# Side chain choices in a minibinder for an ATP-binding cassette protein

The target is an ATP-binding cassette domain-containing protein from Myxococcota.

Target sequence: MSLAVNKGEVMFIIGTSGVGKSVTIKHLIGLLRIDGGEIWFDGQRVDTLPERKLAPLRKRIGMVFQSSTLFDSMTLAENVALPLRKHQKLSWSASLDEARKRLEQVYMGEYSERYPAELSDGMRKRAAIARTLALGPEVVLFDEPTTGLDPVSARRVDRLIRELAEKLGVTAIVVSHDPPSIFGVADRVAFLYKGVVHVVATPAELKASEDPVVQQFIGGKSSGPMETPGF

Starting binder sequence: NSHGRKVVAVEVVEFTGDDVLLLVEYEDGKKAFYLGDMDPDVEEFLREMESADEEEAVRLFEEYEEDFFVELEGYYEAWQRDQ

The predicted pose of the binder on its target:
Amino acid sequence: MSLAVNKGEVMFIIGTSGVGKSVTIKHLIGLLRIDGGEIWFDGQRVDTLPERKLAPLRKRIGMVFQSSTLFDSMTLAENVALPLRKHQKLSWSASLDEARKRLEQVYMGEYSERYPAELSDGMRKRAAIARTLALGPEVVLFDEPTTGLDPVSARRVDRLIRELAEKLGVTAIVVSHDPPSIFGVADRVAFLYKGVVHVVATPAELKASEDPVVQQFIGGKSSGPMETPGF
Amino acid sequence: NSHGRKVVAVEVVEFTGDDVLLLVEYEDGKKAFYLGDMDPDVEEFLREMESADEEEAVRLFEEYEEDFFVELEGYYEAWQRDQ
Repeated sequence: MSLAVNKGEVMFIIGTSGVGKSVTIKHLIGLLRIDGGEIWFDGQRVDTLPERKLAPLRKRIGMVFQSSTLFDSMTLAENVALPLRKHQKLSWSASLDEARKRLEQVYMGEYSERYPAELSDGMRKRAAIARTLALGPEVVLFDEPTTGLDPVSARRVDRLIRELAEKLGVTAIVVSHDPPSIFGVADRVAFLYKGVVHVVATPAELKASEDPVVQQFIGGKSSGPMETPGF
Repeated sequence: NSHGRKVVAVEVVEFTGDDVLLLVEYEDGKKAFYLGDMDPDVEEFLREMESADEEEAVRLFEEYEEDFFVELEGYYEAWQRDQ
């Protein structure tokens, strides 16, 4: 079972993993096959890999988790510089220079010397994206990137994701249940249902779909064929 | 080992879900920050550090350093100047 994503594409992943659980980043790692640059992952192997074995894969695949994980004791520039210092062995000065460029890419350059506690959740999310971009990943996985953000901040994160794909050629894979994000920035949507890829379609094709499972999800209806325990 | 420098104190400064930051002091009074990835082995390190006295903290750091932590060369001095 696999999902093919084109290079430079914004692919949204929605739906359930099969036992009523929402799709997670772990499920995606086992499904990934990137067009034009193949990265093979065994979903069972990923579940059993020690965390230190995942570090080389993280250089090629960036992950942006739902909660930001920035050091409060460091500025944004310092936070973004850490992966460069740690993994590319740049001098601290060179790492900071590169970090500031990454912060400019996410429209946070003027906040480079600010601490995370001084910033809104949306601003911290963009800084976390800059840190993920620091190693120049081929693919970035976004885990619910707009959840918990106000609508304005959420749409800014959406536009940023679009820009990363269009301007930097990043392949973006987004786990999201935010319909404005799906219909605003996705090139295609993969709908997972009962543990399999049910359909892969453009947003327009999903909107026009007569499939009751798809329509229940898009319409936000609580009744229908799809079960969503825990909501 | 810290390139032959003797470590005399280790402090966990901060950790996130992804990373751990340590402050290490050497016997000559110099200090350095060290960075590690948060994984199950480093989670165990943090757990042991919670109850460690000064000598045990140094021993734990020396046990884990080579495999799990990397020195942020020059960062302590730069950080200190900016404070």

Every structure and outcome here reflects how a prediction model sees the interface, and none comes from a laboratory measurement.

## The binder's strands, loops and third helix

Problem: What does L72W, in a binder loop, do to the starting design?

Solution: It is expected to reduce affinity. Tryptophan is much bulkier than leucine, but neither design is placed reliably on the target, so contacts cannot explain the loss.

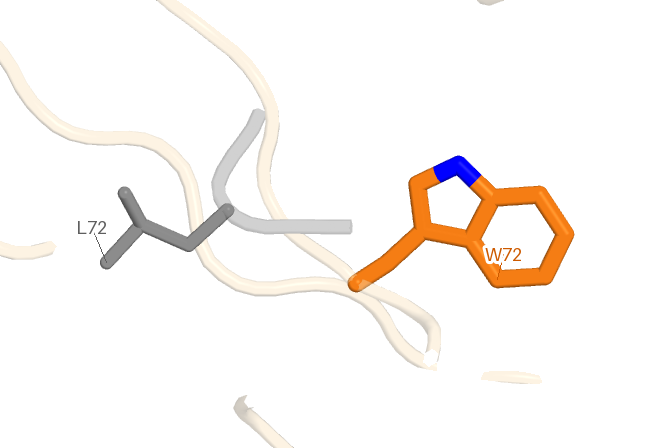
L72W with the old binder overlaid on the new pose, the old side chain gray and the new one orange; target residues, blue elsewhere, are too distant to appear. In every panel, a dashed line is a polar contact in that particular model; a bond that most other predictions lack is treated as absent in the text.

Problem: How does L21Y, in the binder's second strand, compare with the start?

Solution: This variant is expected to be a weaker binder. An aromatic ring with a hydroxyl replaces a branched hydrocarbon, but with both poses uncertain, the cause is unclear.

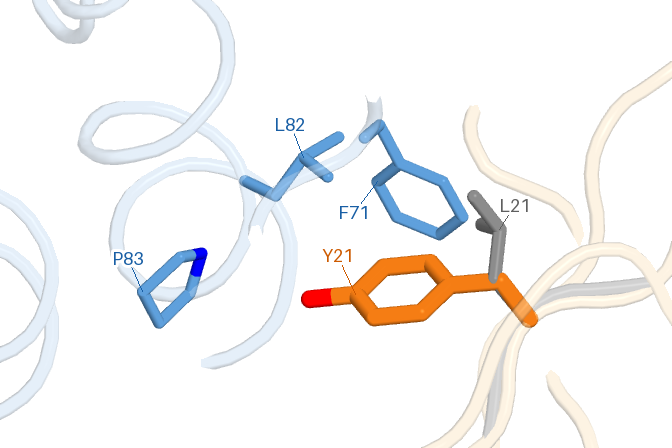
L21Y near target F71, L82 and P83, with the old binder overlaid on the new pose.

Problem: What about E14Y, in the binder's first strand?

Solution: Trading this acid for an aromatic ring is expected to reduce affinity. Again, there is no dependable interface to interpret.

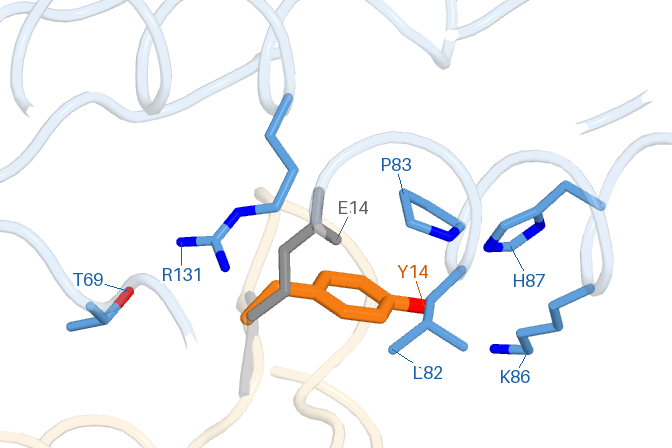
E14Y near target T69, K86, H87 and R131, with the old binder overlaid on the new pose.

Problem: How does Y75L, in the binder's third helix, fare?

Solution: Predicted affinity is about the same. Leucine keeps a hydrophobic surface without the ring or hydroxyl, and the binder's placement stays uncertain. The start remains the running best.

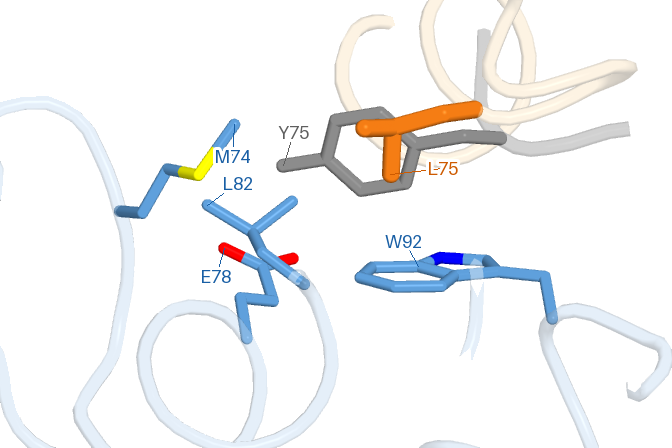
Y75L with target M74, E78, L82 and W92.

## The binder's early loop and third helix

Problem: What follows from T16N, in the loop after the binder's first strand?

Solution: The variant is expected to be a stronger binder and becomes the running best. A well-defined pose now appears, in which binder N16 hydrogen bonds to the backbone of target T69 and rests against T69 and F71. Asparagine's amide reaches farther than threonine's hydroxyl, which may bring that backbone within range.

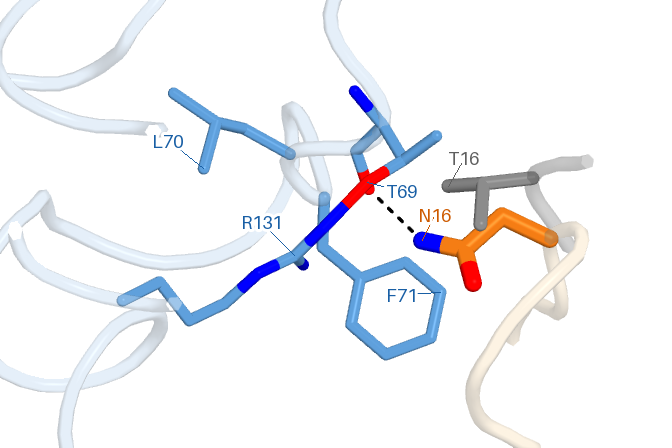
T16N with target T69, L70, F71 and R131.

Problem: With N16 in place, what does Y75N do in the binder's helix?

Solution: It is expected to reduce affinity. Binder Y75 lies against target M74, E78 and W92 and hydrogen bonds to E78, whereas asparagine leaves the pose uncertain. A small polar amide probably cannot cover the methionine and tryptophan as the ring does.

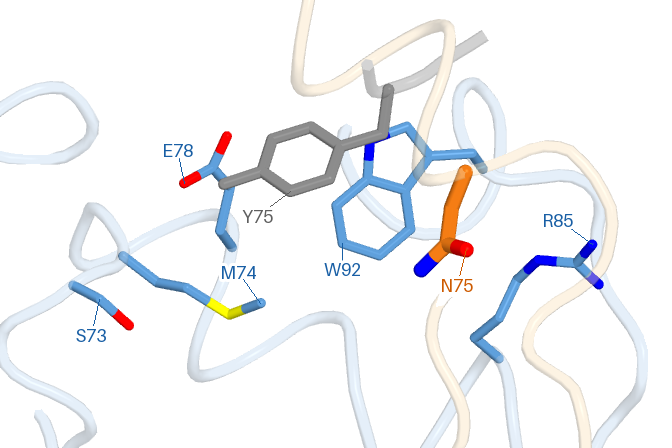
Y75N with target M74, E78 and W92.

Problem: What is the effect of D18Q, in the binder's early loop?

Solution: Affinity is expected to hold about level, and the running best keeps D18. The aspartate hydrogen bonds to target T69 and forms a salt bridge with target R131. Glutamine keeps the hydrogen bond and adds packing with target F65 and T69, but the salt bridge goes, as does a hydrogen bond from binder E73 to the target W92 backbone. These changes may cancel.

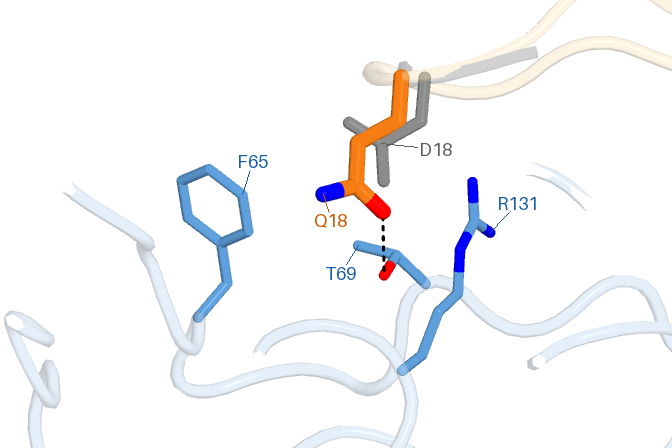
D18Q with target F65, T69 and R131.

## The binder loop at positions 71 to 73

Problem: How does L72W behave now that the binder carries N16?

Solution: The result is expected to be a much weaker binder. Binder L72 nestles against target R85 and W92, and with tryptophan there the complex is no longer predicted reliably. The space may suit a leucine but be too tight for a double ring.

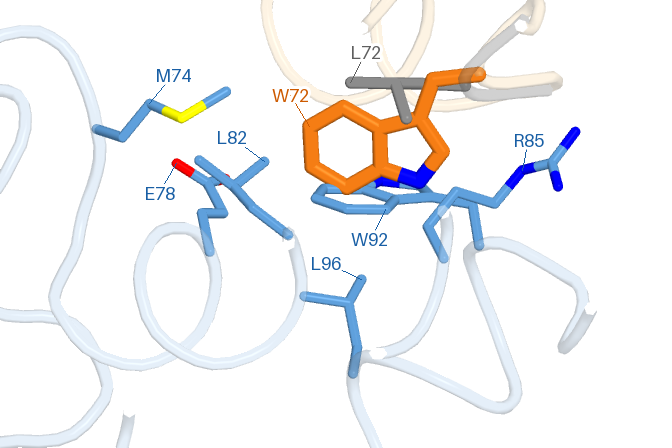
L72W overlaid on the earlier design's pose, near target L82, R85 and W92.

Problem: What happens one residue along, with E73W?

Solution: This substitution is expected to reduce affinity sharply. Binder E73 makes a salt bridge with target R85 and a hydrogen bond to the backbone of target W92. Tryptophan has no carboxylate for either role, a likely reason the pose becomes doubtful.

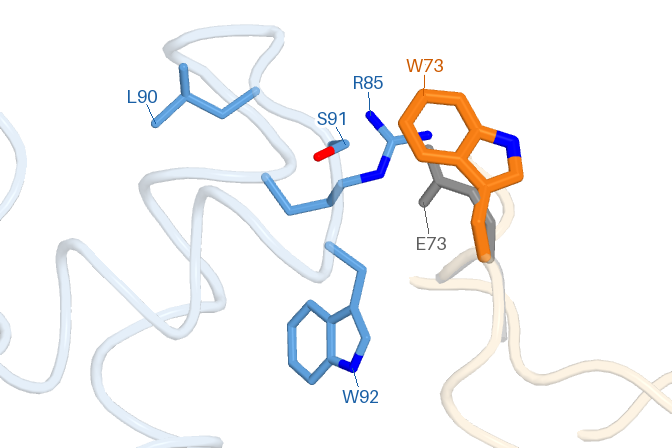
E73W overlaid on the earlier design's pose, near target R85, S91 and W92.

Problem: What does the charge reversal E71R do in the same loop?

Solution: A weaker binder is expected. Binder E71 hydrogen bonds to target R85 through its own backbone, which arginine could also do in principle, yet the variant has no clear placement. A positive charge so near R85 may be repelled.

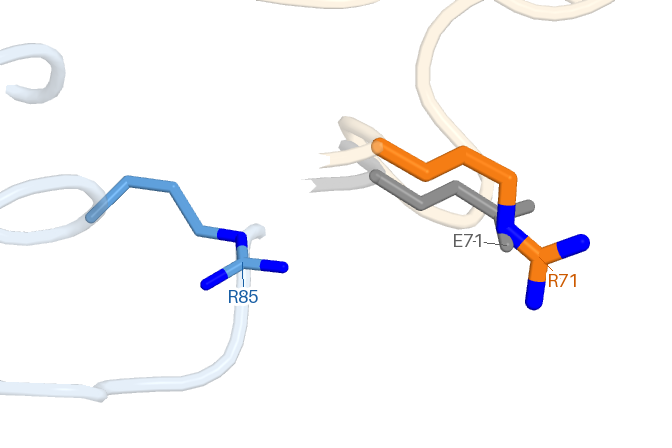
E71R with target R85.

## The third helix and the loop before it

Problem: How does D82R, near the end of the binder's third helix, compare?

Solution: It is expected to enhance affinity greatly and joins N16 in the running best. Binder D82 has no consistent partner, while R82 forms a salt bridge with target E78 and both hydrogen bonds to and leans against target Y115. The long, positive side chain seems to gain more than enough to offset the loss of binder Y75's hydrogen bond to E78.

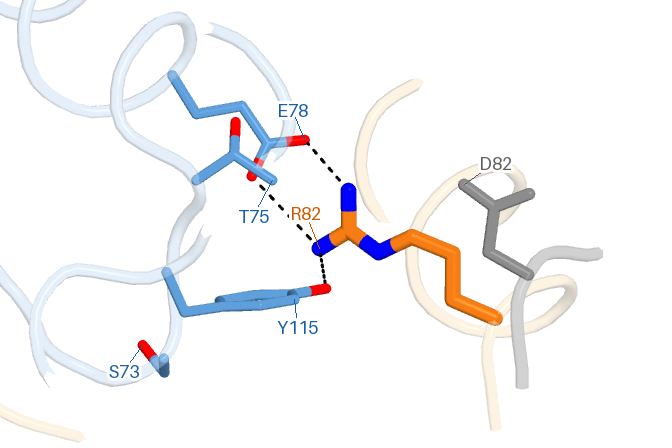
D82R with target S73, T75, E78 and Y115.

Problem: Back in the binder loop, what comes of E71D?

Solution: The substitution is expected to reduce affinity. The backbone hydrogen bond to target R85 survives, and binder Y75 gains one to the backbone of target S73, but binder E73 loses its salt bridge with R85. Shortening the side chain may shift the loop, so charge alone appears insufficient here.

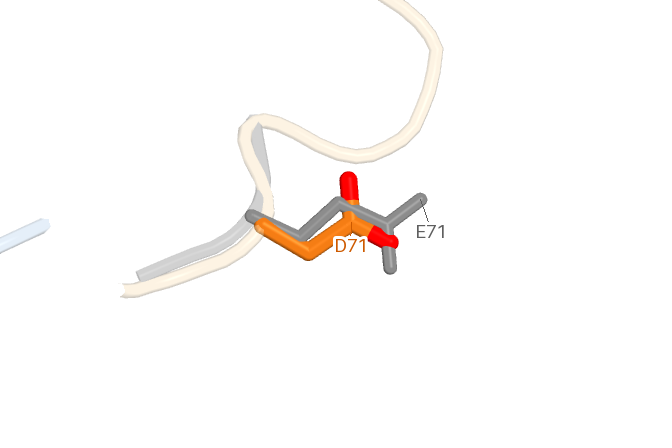
E71D, with no target residue near enough to be drawn.

Problem: Where does R82A, in the binder's helix, leave the design?

Solution: It is expected to be a far weaker binder. Alanine's methyl group keeps none of arginine's contacts with target E78 and Y115. Binder Y75 regains its hydrogen bond to E78, but that appears to be a poor replacement. Together with the aspartate result, this suggests the position needs reach and probably a positive charge.

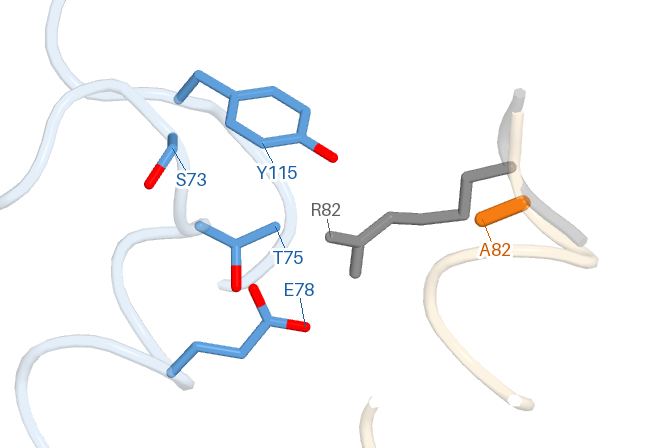
R82A with target S73, T75, E78 and Y115.

## The binder's sheet and neighboring loops

Problem: What happens when two binder loops change together, in N16Q+E73W?

Solution: The pair is expected to reduce affinity substantially. In the running best, binder N16 hydrogen bonds to the target T69 backbone and touches T69 and F71, while binder E73 pairs with target R85 and lies against W92. The variant cannot be positioned with confidence. E73W alone carries a large predicted penalty in an earlier design, so the effect of the longer amide at 16 is unknown.

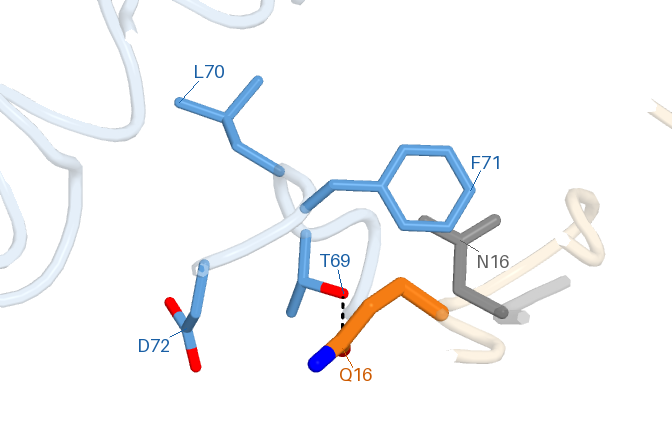
N16Q with target T69, L70, F71 and D72.

Problem: How does L21N fare in the binder's second strand?

Solution: A much weaker binder is expected. Binder L21 makes a hydrophobic contact with target M74, and with asparagine the pose is unreliable. The two side chains are broadly similar in size, which points to polarity as the likely problem.

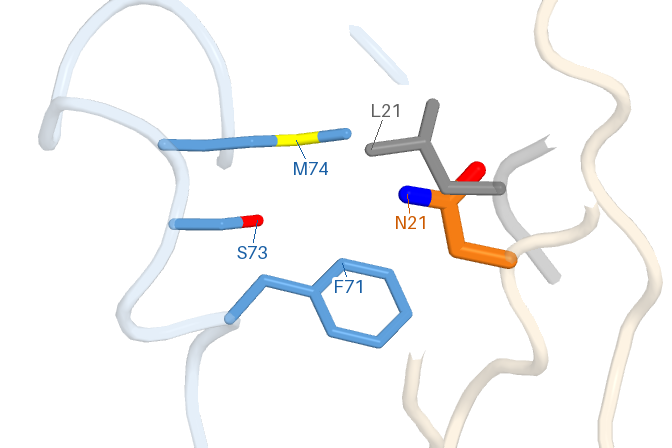
L21N with target F71, S73 and M74.

Problem: What does D18E do in the binder's early loop?

Solution: Little change in affinity is expected, so D18 stays. Both acids touch target T69, hydrogen bond to it and form a salt bridge with target R131. The longer glutamate also reaches target F65, with no evident benefit.

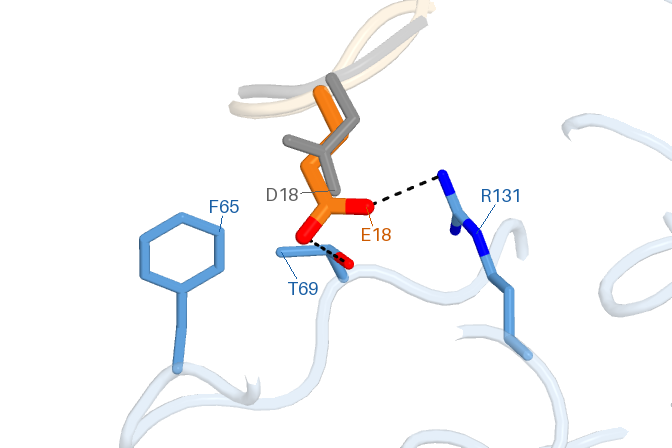
D18E with target F65, T69 and R131.

Problem: What about D18Q+L35V, which changes that loop and the binder's third strand?

Solution: This variant is expected to be a stronger binder, and both substitutions enter the running best. Binder Q18 gives up the salt bridge with target R131 but keeps the T69 hydrogen bond and lies along F65, T69 and R131. Binder V35 meets target L82 and K86, as leucine does, and binder L72 gains contact with L82. The smaller valine may let the surfaces settle closer. However, L35V is never tried alone, and the neutral D18Q result comes from a binder without R82, so the credit belongs to the pair.

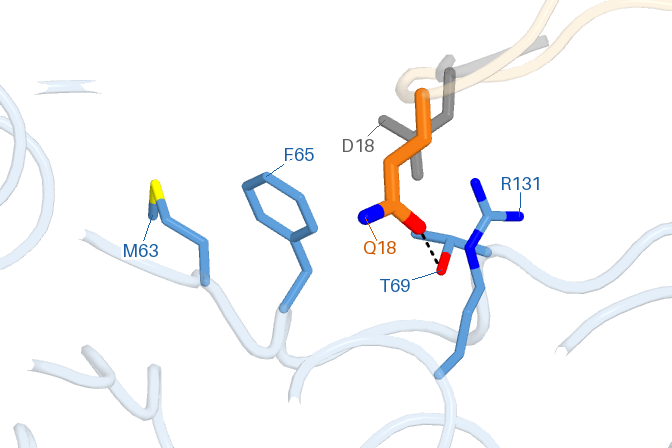
D18Q with target M63, F65, T69 and R131.

Problem: How does the binder loop respond to L72E?

Solution: The substitution is expected to reduce affinity by a wide margin. Binder L72 sits among target L82, R85 and W92, and glutamate leaves the placement unresolved. Although R85 offers a positive partner, burying a charge beside leucine and tryptophan probably costs too much.

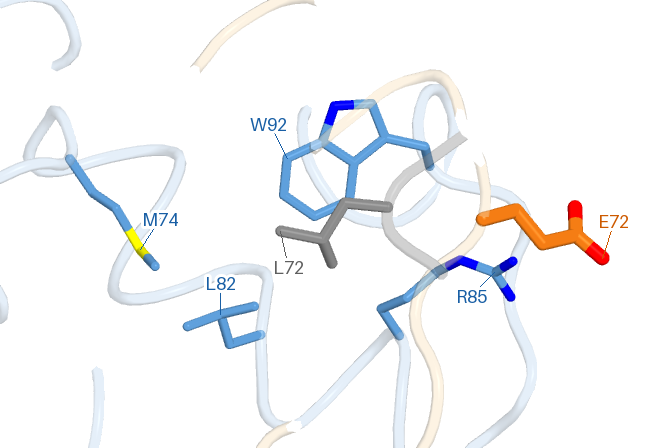
L72E with target M74, L82, R85 and W92.

## The whole interface

The best design overall carries T16N+D18Q+L35V+D82R. Its interface is confidently predicted, and it is expected to be a far stronger binder than the start.

Final binder sequence: NSHGRKVVAVEVVEFNGQDVLLLVEYEDGKKAFYVGDMDPDVEEFLREMESADEEEAVRLFEEYEEDFFVELEGYYEAWQRRQ

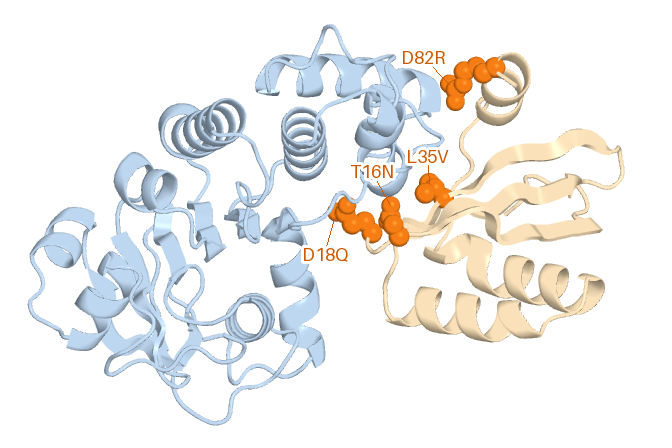
The final complex, with the target pale blue, the binder pale orange and the side chains that differ from the start as orange spheres.

The predictions favor hydrophobic side chains of the right size against target F71, M74, L82 and W92. On the binder, that means leucine at 21 and 72, tyrosine at 75, and valine at 35 when paired with Q18.

Around these, they favor polar groups that reach specific partners: binder N16 for the target T69 backbone, binder E73 for target R85, and binder R82 for target E78 and Y115. Binder position 71 does best as glutamate, while 18 accepts aspartate, glutamate or glutamine, each hydrogen bonding to target T69. Binder D19 and D37 also form modelled salt bridges with target K86, though no variant tests them.

The binder changes to avoid, by these predictions, are a small polar residue at 21 or 75, extra bulk at 21 or 72, an acid at 72, an aromatic ring in place of E14 or E73, a shorter or positive side chain at 71, and a short one at 82.